Biochemist: What is the starting design, and how does it sit on its target, a PH domain-containing protein from Rhodobacterales?

The target, possibly one domain of that protein: MAETDLKPDRSAYVRAHAWMAVIGMGGAMAVLWAVDSPHIWTGAAGGLAAIALRGWYMASEELAVVWTLTDTALTGPAERNIPLTQIKTTRAMGSYVQVITRTGDKHLIKYQADPAATLHAIERAKA

The starting 69-residue minibinder: MDEEYLKKVKKFLELQAIVAAIPIYIIKEEKKEKKEEGEDEEEEEEVEEEIEIILKLFIIFLYFQLLLL

Predicted starting complex, target first:
Amino acid sequence: MAETDLKPDRSAYVRAHAWMAVIGMGGAMAVLWAVDSPHIWTGAAGGLAAIALRGWYMASEELAVVWTLTDTALTGPAERNIPLTQIKTTRAMGSYVQVITRTGDKHLIKYQADPAATLHAIERAKA
Amino acid sequence: MDEEYLKKVKKFLELQAIVAAIPIYIIKEEKKEKKEEGEDEEEEEEVEEEIEIILKLFIIFLYFQLLLL
Repeated sequence: MAETDLKPDRSAYVRAHAWMAVIGMGGAMAVLWAVDSPHIWTGAAGGLAAIALRGWYMASEELAVVWTLTDTALTGPAERNIPLTQIKTTRAMGSYVQVITRTGDKHLIKYQADPAATLHAIERAKA
Repeated sequence: MDEEYLKKVKKFLELQAIVAAIPIYIIKEEKKEKKEEGEDEEEEEEVEEEIEIILKLFIIFLYFQLLLL
């Protein structure tokens, strides 16, 4: 039985949350600046704190999500089983790999250390 | 839906609400200090409007975070 586990990577997890923090801080600062608020830095601090909390608190759940690639299917959490023949499109999105089925369902394999390698592994199994 | 996952998401939301309270508290403490200096009621309305904007920003940001779960 040939199985390859597509494990989430801790470094990719940290980088994704760093980007979320930049977007949240930048967005909050831009809005507060646009309305002439004297509390622009309070918004930035709030945004950073929120993402730091998210990253720390949700790590045990997010880093435990493992998709398994076999010769016939891509299996994931919540009893998801995607036959390789049903995979229409596979593409890399940052540290994620998106799998779109022929029925239009979209699935994300998150926080991959090498999304291109994950993408190629799925395409080779599919061929 | 995993019941343990739902409990974790609920706790996450409670913790996020605590984080949101910090900037509101800071703004209210600044208003208290200005009132001791004899500031007008007109600045009170501006502070309340600013608090509403910050609350809306945090709610939108929280919704964004939930979409990424």

Structural biologist: All structures and outcomes here are computed, reflecting predicted interface quality without experimental support. The binder lays two helices across a largely helical, hydrophobic surface. On the first, K8, F12, Q16 and V19 follow the target from E61 back to A49. On the second, L57, F61 and L68 cover target residues including L32, G24 and M20.

Biochemist: How does the mutant with F12→K and V19→M fare?

Structural biologist: F12 rests against target R54, Y57 and M58, and V19 against target A49 and A50. The pair is predicted to be deleterious, and no reliable pose emerges. Lysine may be unwelcome beside the target's positive R54, though the methionine could also contribute.

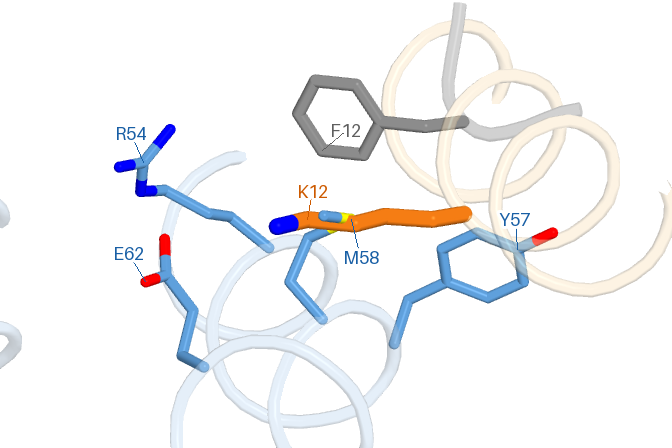
F12→K near target R54, Y57, M58 and E62, with the old side chain gray, the new one orange and target residues blue. Here and below, any dashes link polar atoms that lie close in one sampled model; the description keeps to bonds found in a majority of the models.

Biochemist: What about I27→V?

Structural biologist: I27, on the first helix, touches target H39. Shortening it is predicted to be deleterious. The binder cannot be placed with confidence, so it is only an inference that the lost methyl group helps cover that histidine.

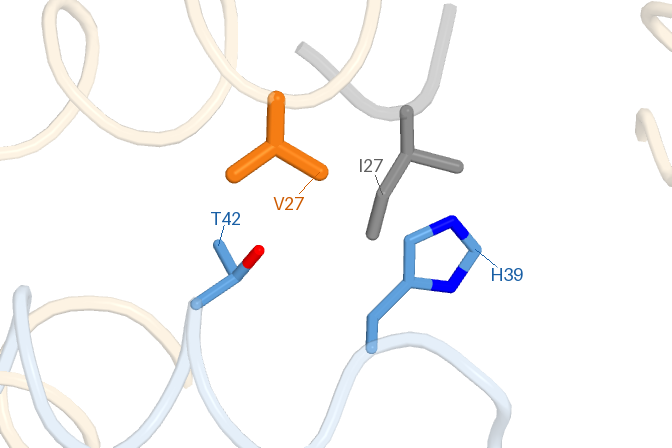
I27→V with target H39 and T42.

Biochemist: And F12→Y with E50→P?

Structural biologist: F12 meets target R54, Y57 and M58, while E50 on the second helix hydrogen-bonds to target S37 and H39. This mutant is predicted to be deleterious and lacks a dependable pose. Proline cannot make those bonds and may distort the helix, but its effect is inseparable from the tyrosine's.

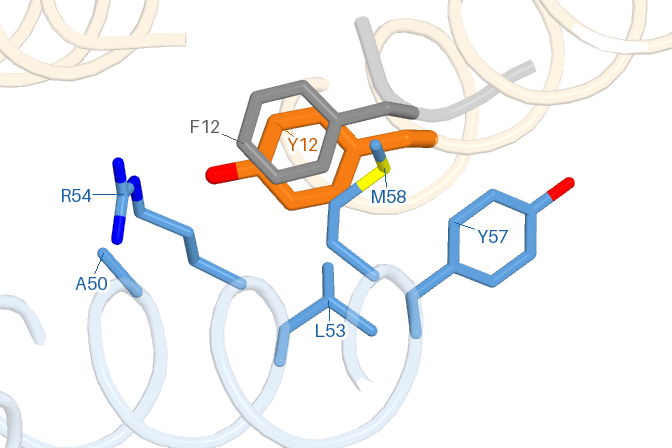
F12→Y among target A50, L53, R54, Y57 and M58.

Biochemist: What happens with K8→E and Q16→M?

Structural biologist: K8 hydrogen-bonds to target Y57 and S60 and lies against M58 and E61; Q16 bonds to the backbone of target A50. Together the changes are predicted to be deleterious, leaving the placement uncertain. Glutamate might repel target E61, and methionine lacks glutamine's hydrogen-bond donor.

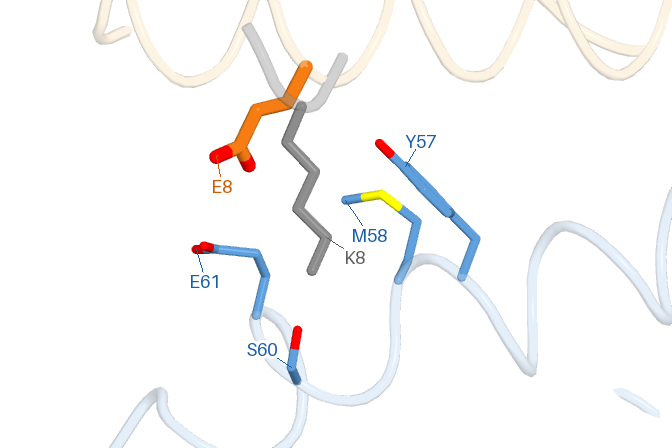
K8→E beside target Y57, M58, S60 and E61.

Biochemist: And G38→E?

Structural biologist: G38 sits in a binder loop without lasting target contact. Replacing it is predicted to be deleterious, with no trustworthy pose. Contacts do not explain this; perhaps the loop needs glycine's flexibility. The starting design remains the incumbent.

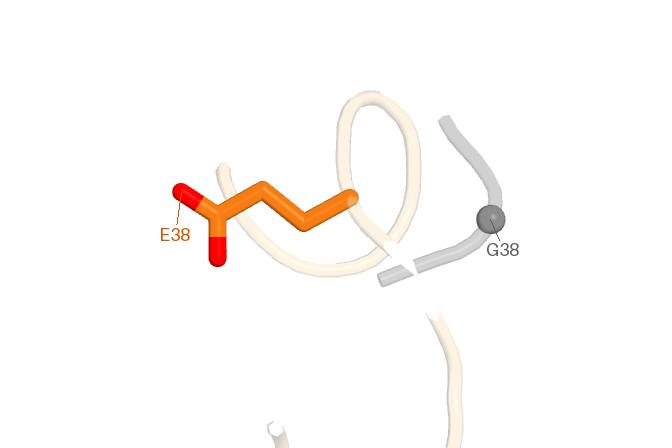
G38→E, with no target residue close enough to draw.

Biochemist: How about F12→L with P23→I?

Structural biologist: F12 lies on target R54, Y57 and M58, and P23, within the first helix, on target T42. This combination is predicted to be strongly beneficial and becomes the incumbent. L12 keeps those partners and adds target L53, while binder I23 still meets T42. Binder Y5 gains target M58 and a hydrogen bond to E62, and binder I26 reaches target W41, although some packing on target L53 and S37 is lost elsewhere. Leucine may fit better, and removing proline may regularize the helix, but neither change is tested alone.

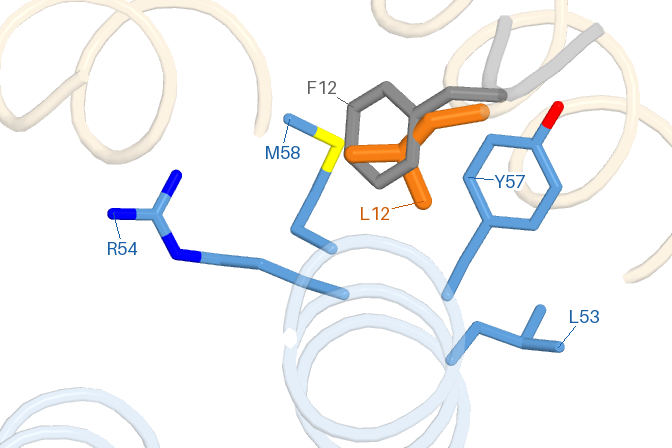
F12→L among target L53, R54, Y57 and M58.

Biochemist: What does K56→I do to that incumbent?

Structural biologist: K56, on the second helix, has no regular target partner. The change is predicted to be strongly deleterious, and the pose becomes unreliable. Contacts offer no explanation, though losing a charge could disturb the binder itself.

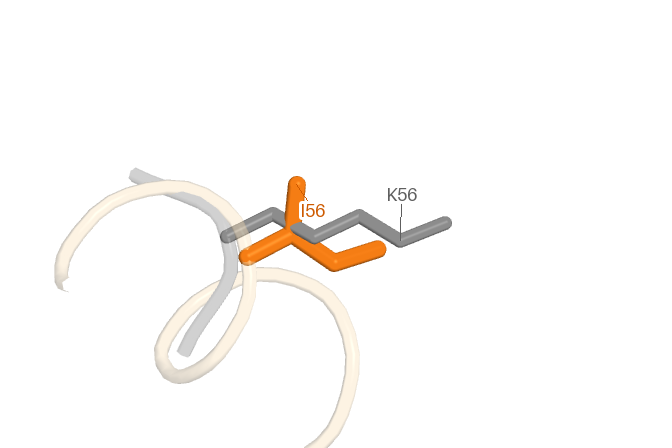
K56→I, with no target residue within drawing range.

Biochemist: And K8→R with V19→P?

Structural biologist: K8 engages target Y57, S60 and E61, and V19 touches target A49. A strongly deleterious effect is predicted, without a credible pose. Proline in mid-helix is a plausible cause, but arginine cannot be cleared.

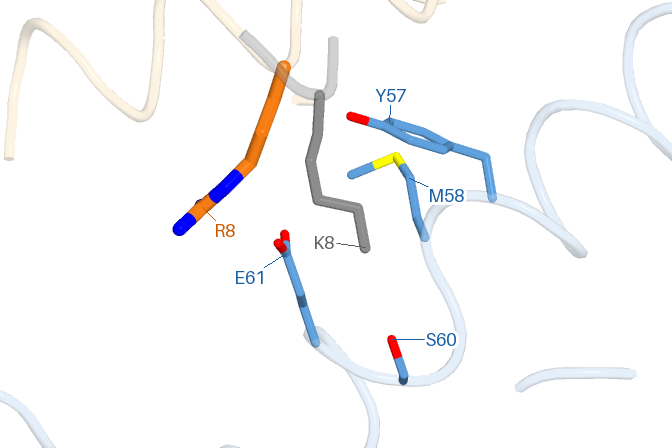
K8→R near target Y57, M58, S60 and E61.

Biochemist: What about L68→F?

Structural biologist: L68, at the end of the second helix, leans on target M20, and its backbone hydrogen-bonds to target R54 and Y96. Phenylalanine is predicted to be beneficial and is carried forward. It preserves those contacts, while binder F64 now meets the target's M20 and I23. The larger ring may settle this end against that hydrophobic patch.

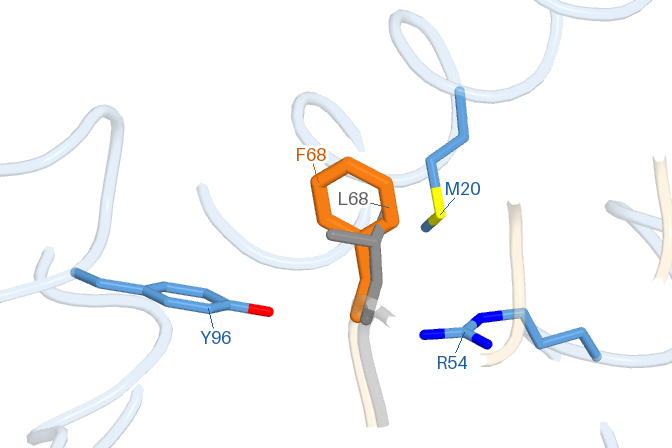
L68→F with target M20, R54 and Y96.

Biochemist: And M1→Q with K31→Y?

Structural biologist: Neither M1 at the binder's tip nor K31 on its first helix consistently touches the target. The pair is predicted to be beneficial, so both join the incumbent. The new residues make no lasting target contact either, leaving the gain unexplained.

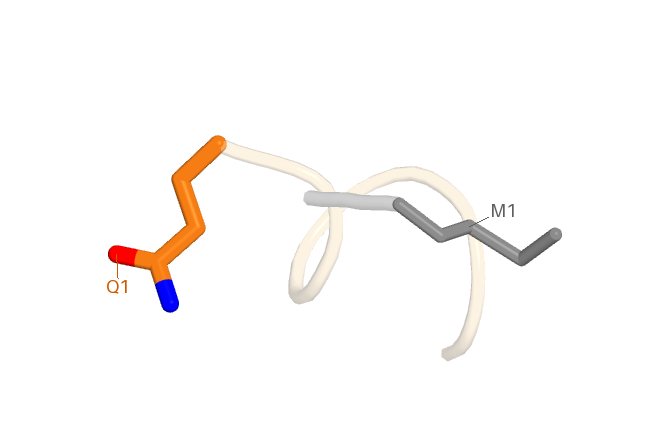
M1→Q, with no target residue near enough to show.

Biochemist: How do K8→L and L69→Y fare?

Structural biologist: K8 lies along target Y57, M58 and E61 and bonds to S60; the binder's terminal L69 touches target R54. This mutant is predicted to be strongly deleterious, with no convincing placement. Losing lysine's charge and hydrogen bond could matter, as could tyrosine's bulk.

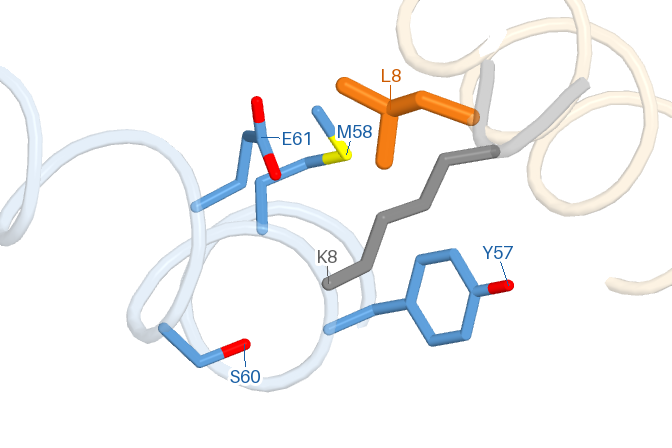
K8→L alongside target Y57, M58, S60 and E61.

Biochemist: What about V19→I with I23→F?

Structural biologist: Binder V19 touches target A49, and binder I23 target T42. Enlarging both is predicted to be deleterious. I19 adds target A50, and F23 spreads over target W41, T42, A45 and G46. However, binder I54 loses target T42, and binder F58 loses target G46 and A50. Extra bulk on the first helix may displace the second.

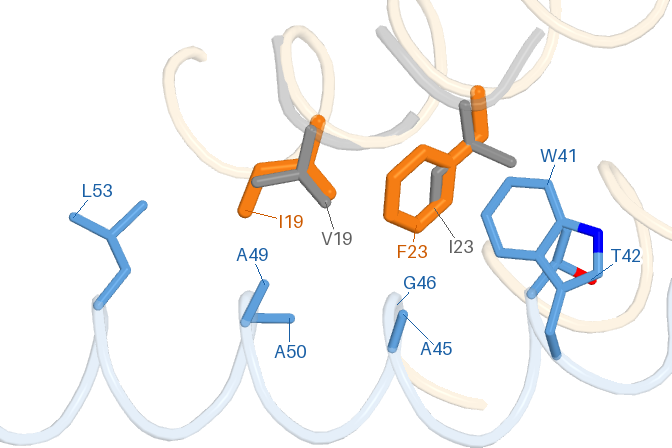
I23→F and V19→I with target W41, T42, A45, G46, A49, A50 and L53.

Biochemist: And K8→H with F61→W?

Structural biologist: K8 contacts target Y57, M58, S60 and E61, while F61 nestles against target G24, G47, A50 and I51. The result is predicted to be strongly deleterious. H8 retains only target E61, now with a hydrogen bond, and W61 only target G24 and I51. Histidine may lack the reach, and tryptophan may be too large for this glycine-lined spot.

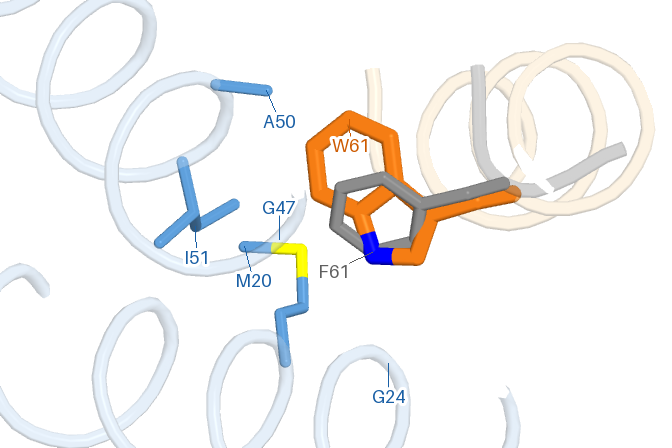
F61→W among target M20, G24, G47, A50 and I51.

Biochemist: What follows from Q16→D and E50→S?

Structural biologist: Q16 hydrogen-bonds to the backbone of target A50, and binder E50 to target S37 and H39. These changes are predicted to be strongly deleterious. Both replacements merely graze the target, and binder E30 loses its bond to H39. The shorter side chains probably cannot span the gaps, and aspartate normally cannot donate a hydrogen bond.

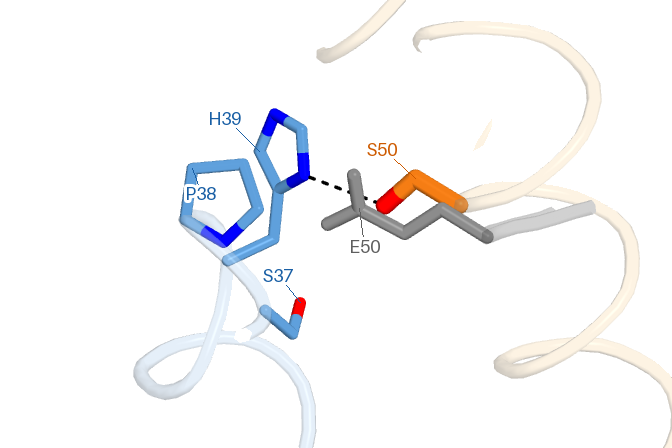
E50→S beside target S37, P38 and H39.

Biochemist: How about I54→Y?

Structural biologist: I54, on the second helix, rests on target T42. Tyrosine there is predicted to be strongly deleterious. It still touches T42, but binder F58 loses target G46 and A50, suggesting that the ring props the helix away.

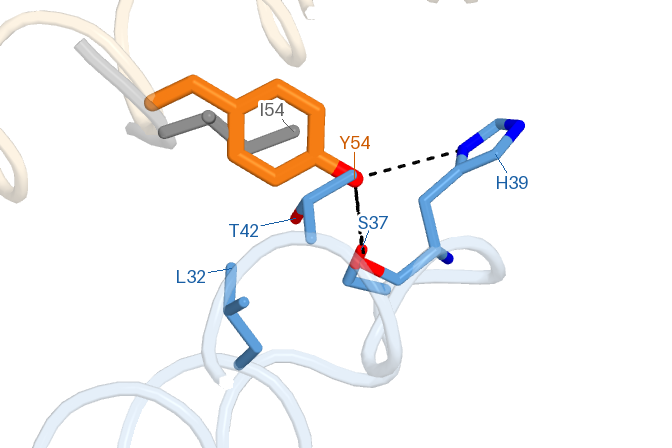
I54→Y with target L32, S37, H39 and T42.

Biochemist: And I23→A with F58→M?

Structural biologist: Binder I23 covers target T42, and F58 covers target G46 and A50. The pair is predicted to be strongly deleterious. A23 scarcely reaches T42, and the new methionine finds no stable partner. Binder V19 and I26 also lose target A49 and W41, respectively. Together the changes probably leave the middle of the interface underfilled.

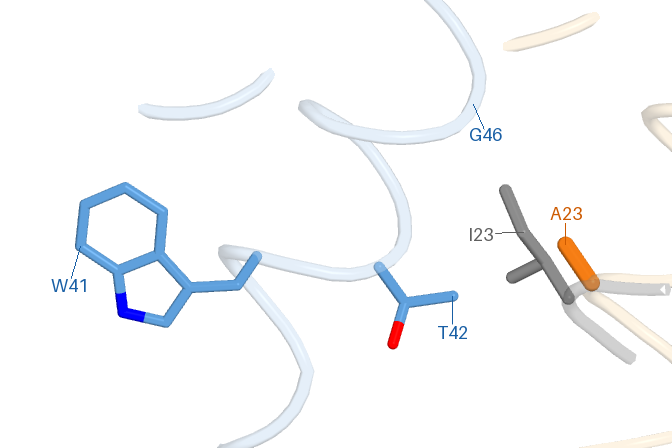
I23→A near target W41, T42 and G46.

Biochemist: Which design comes out best overall?

Structural biologist: The one carrying M1→Q, F12→L, P23→I, K31→Y and L68→F. Relative to the start, this set is predicted to be strongly beneficial, and its interface is modelled with confidence.

Its sequence: QDEEYLKKVKKLLELQAIVAAIIIYIIKEEYKEKKEEGEDEEEEEEVEEEIEIILKLFIIFLYFQLLFL

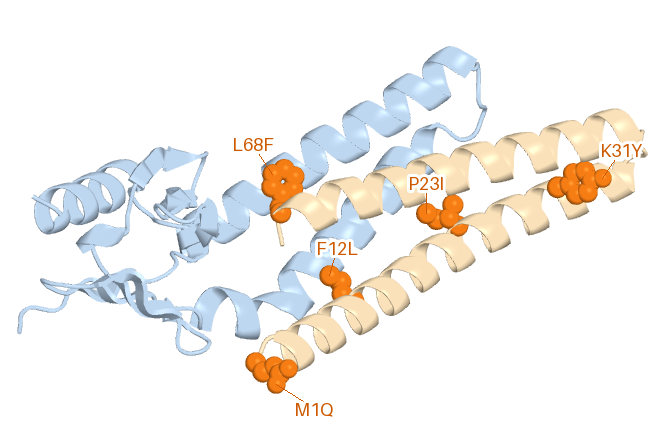
The whole final complex, with the target pale blue, the binder pale orange and side chains that differ from the start as orange spheres.

Biochemist: So what does this target want from a binder?

Structural biologist: The predictions favor hydrophobic side chains of well-matched size: aliphatic residues at binder positions 12, 19, 23, 27 and 54, phenylalanines at 58 and 61 over the target's glycines and A50, and phenylalanines at 64 and 68 by target M20. They also favor long polar residues, with K8 reaching target S60, Q16 the target backbone, and E30 and E50 the target loop around H39.

They disfavor proline within the helices, extra bulk near target T42, and shortened contact residues, although much of that evidence comes from paired changes. They also favor keeping binder G38 and K56, even though neither holds on to the target.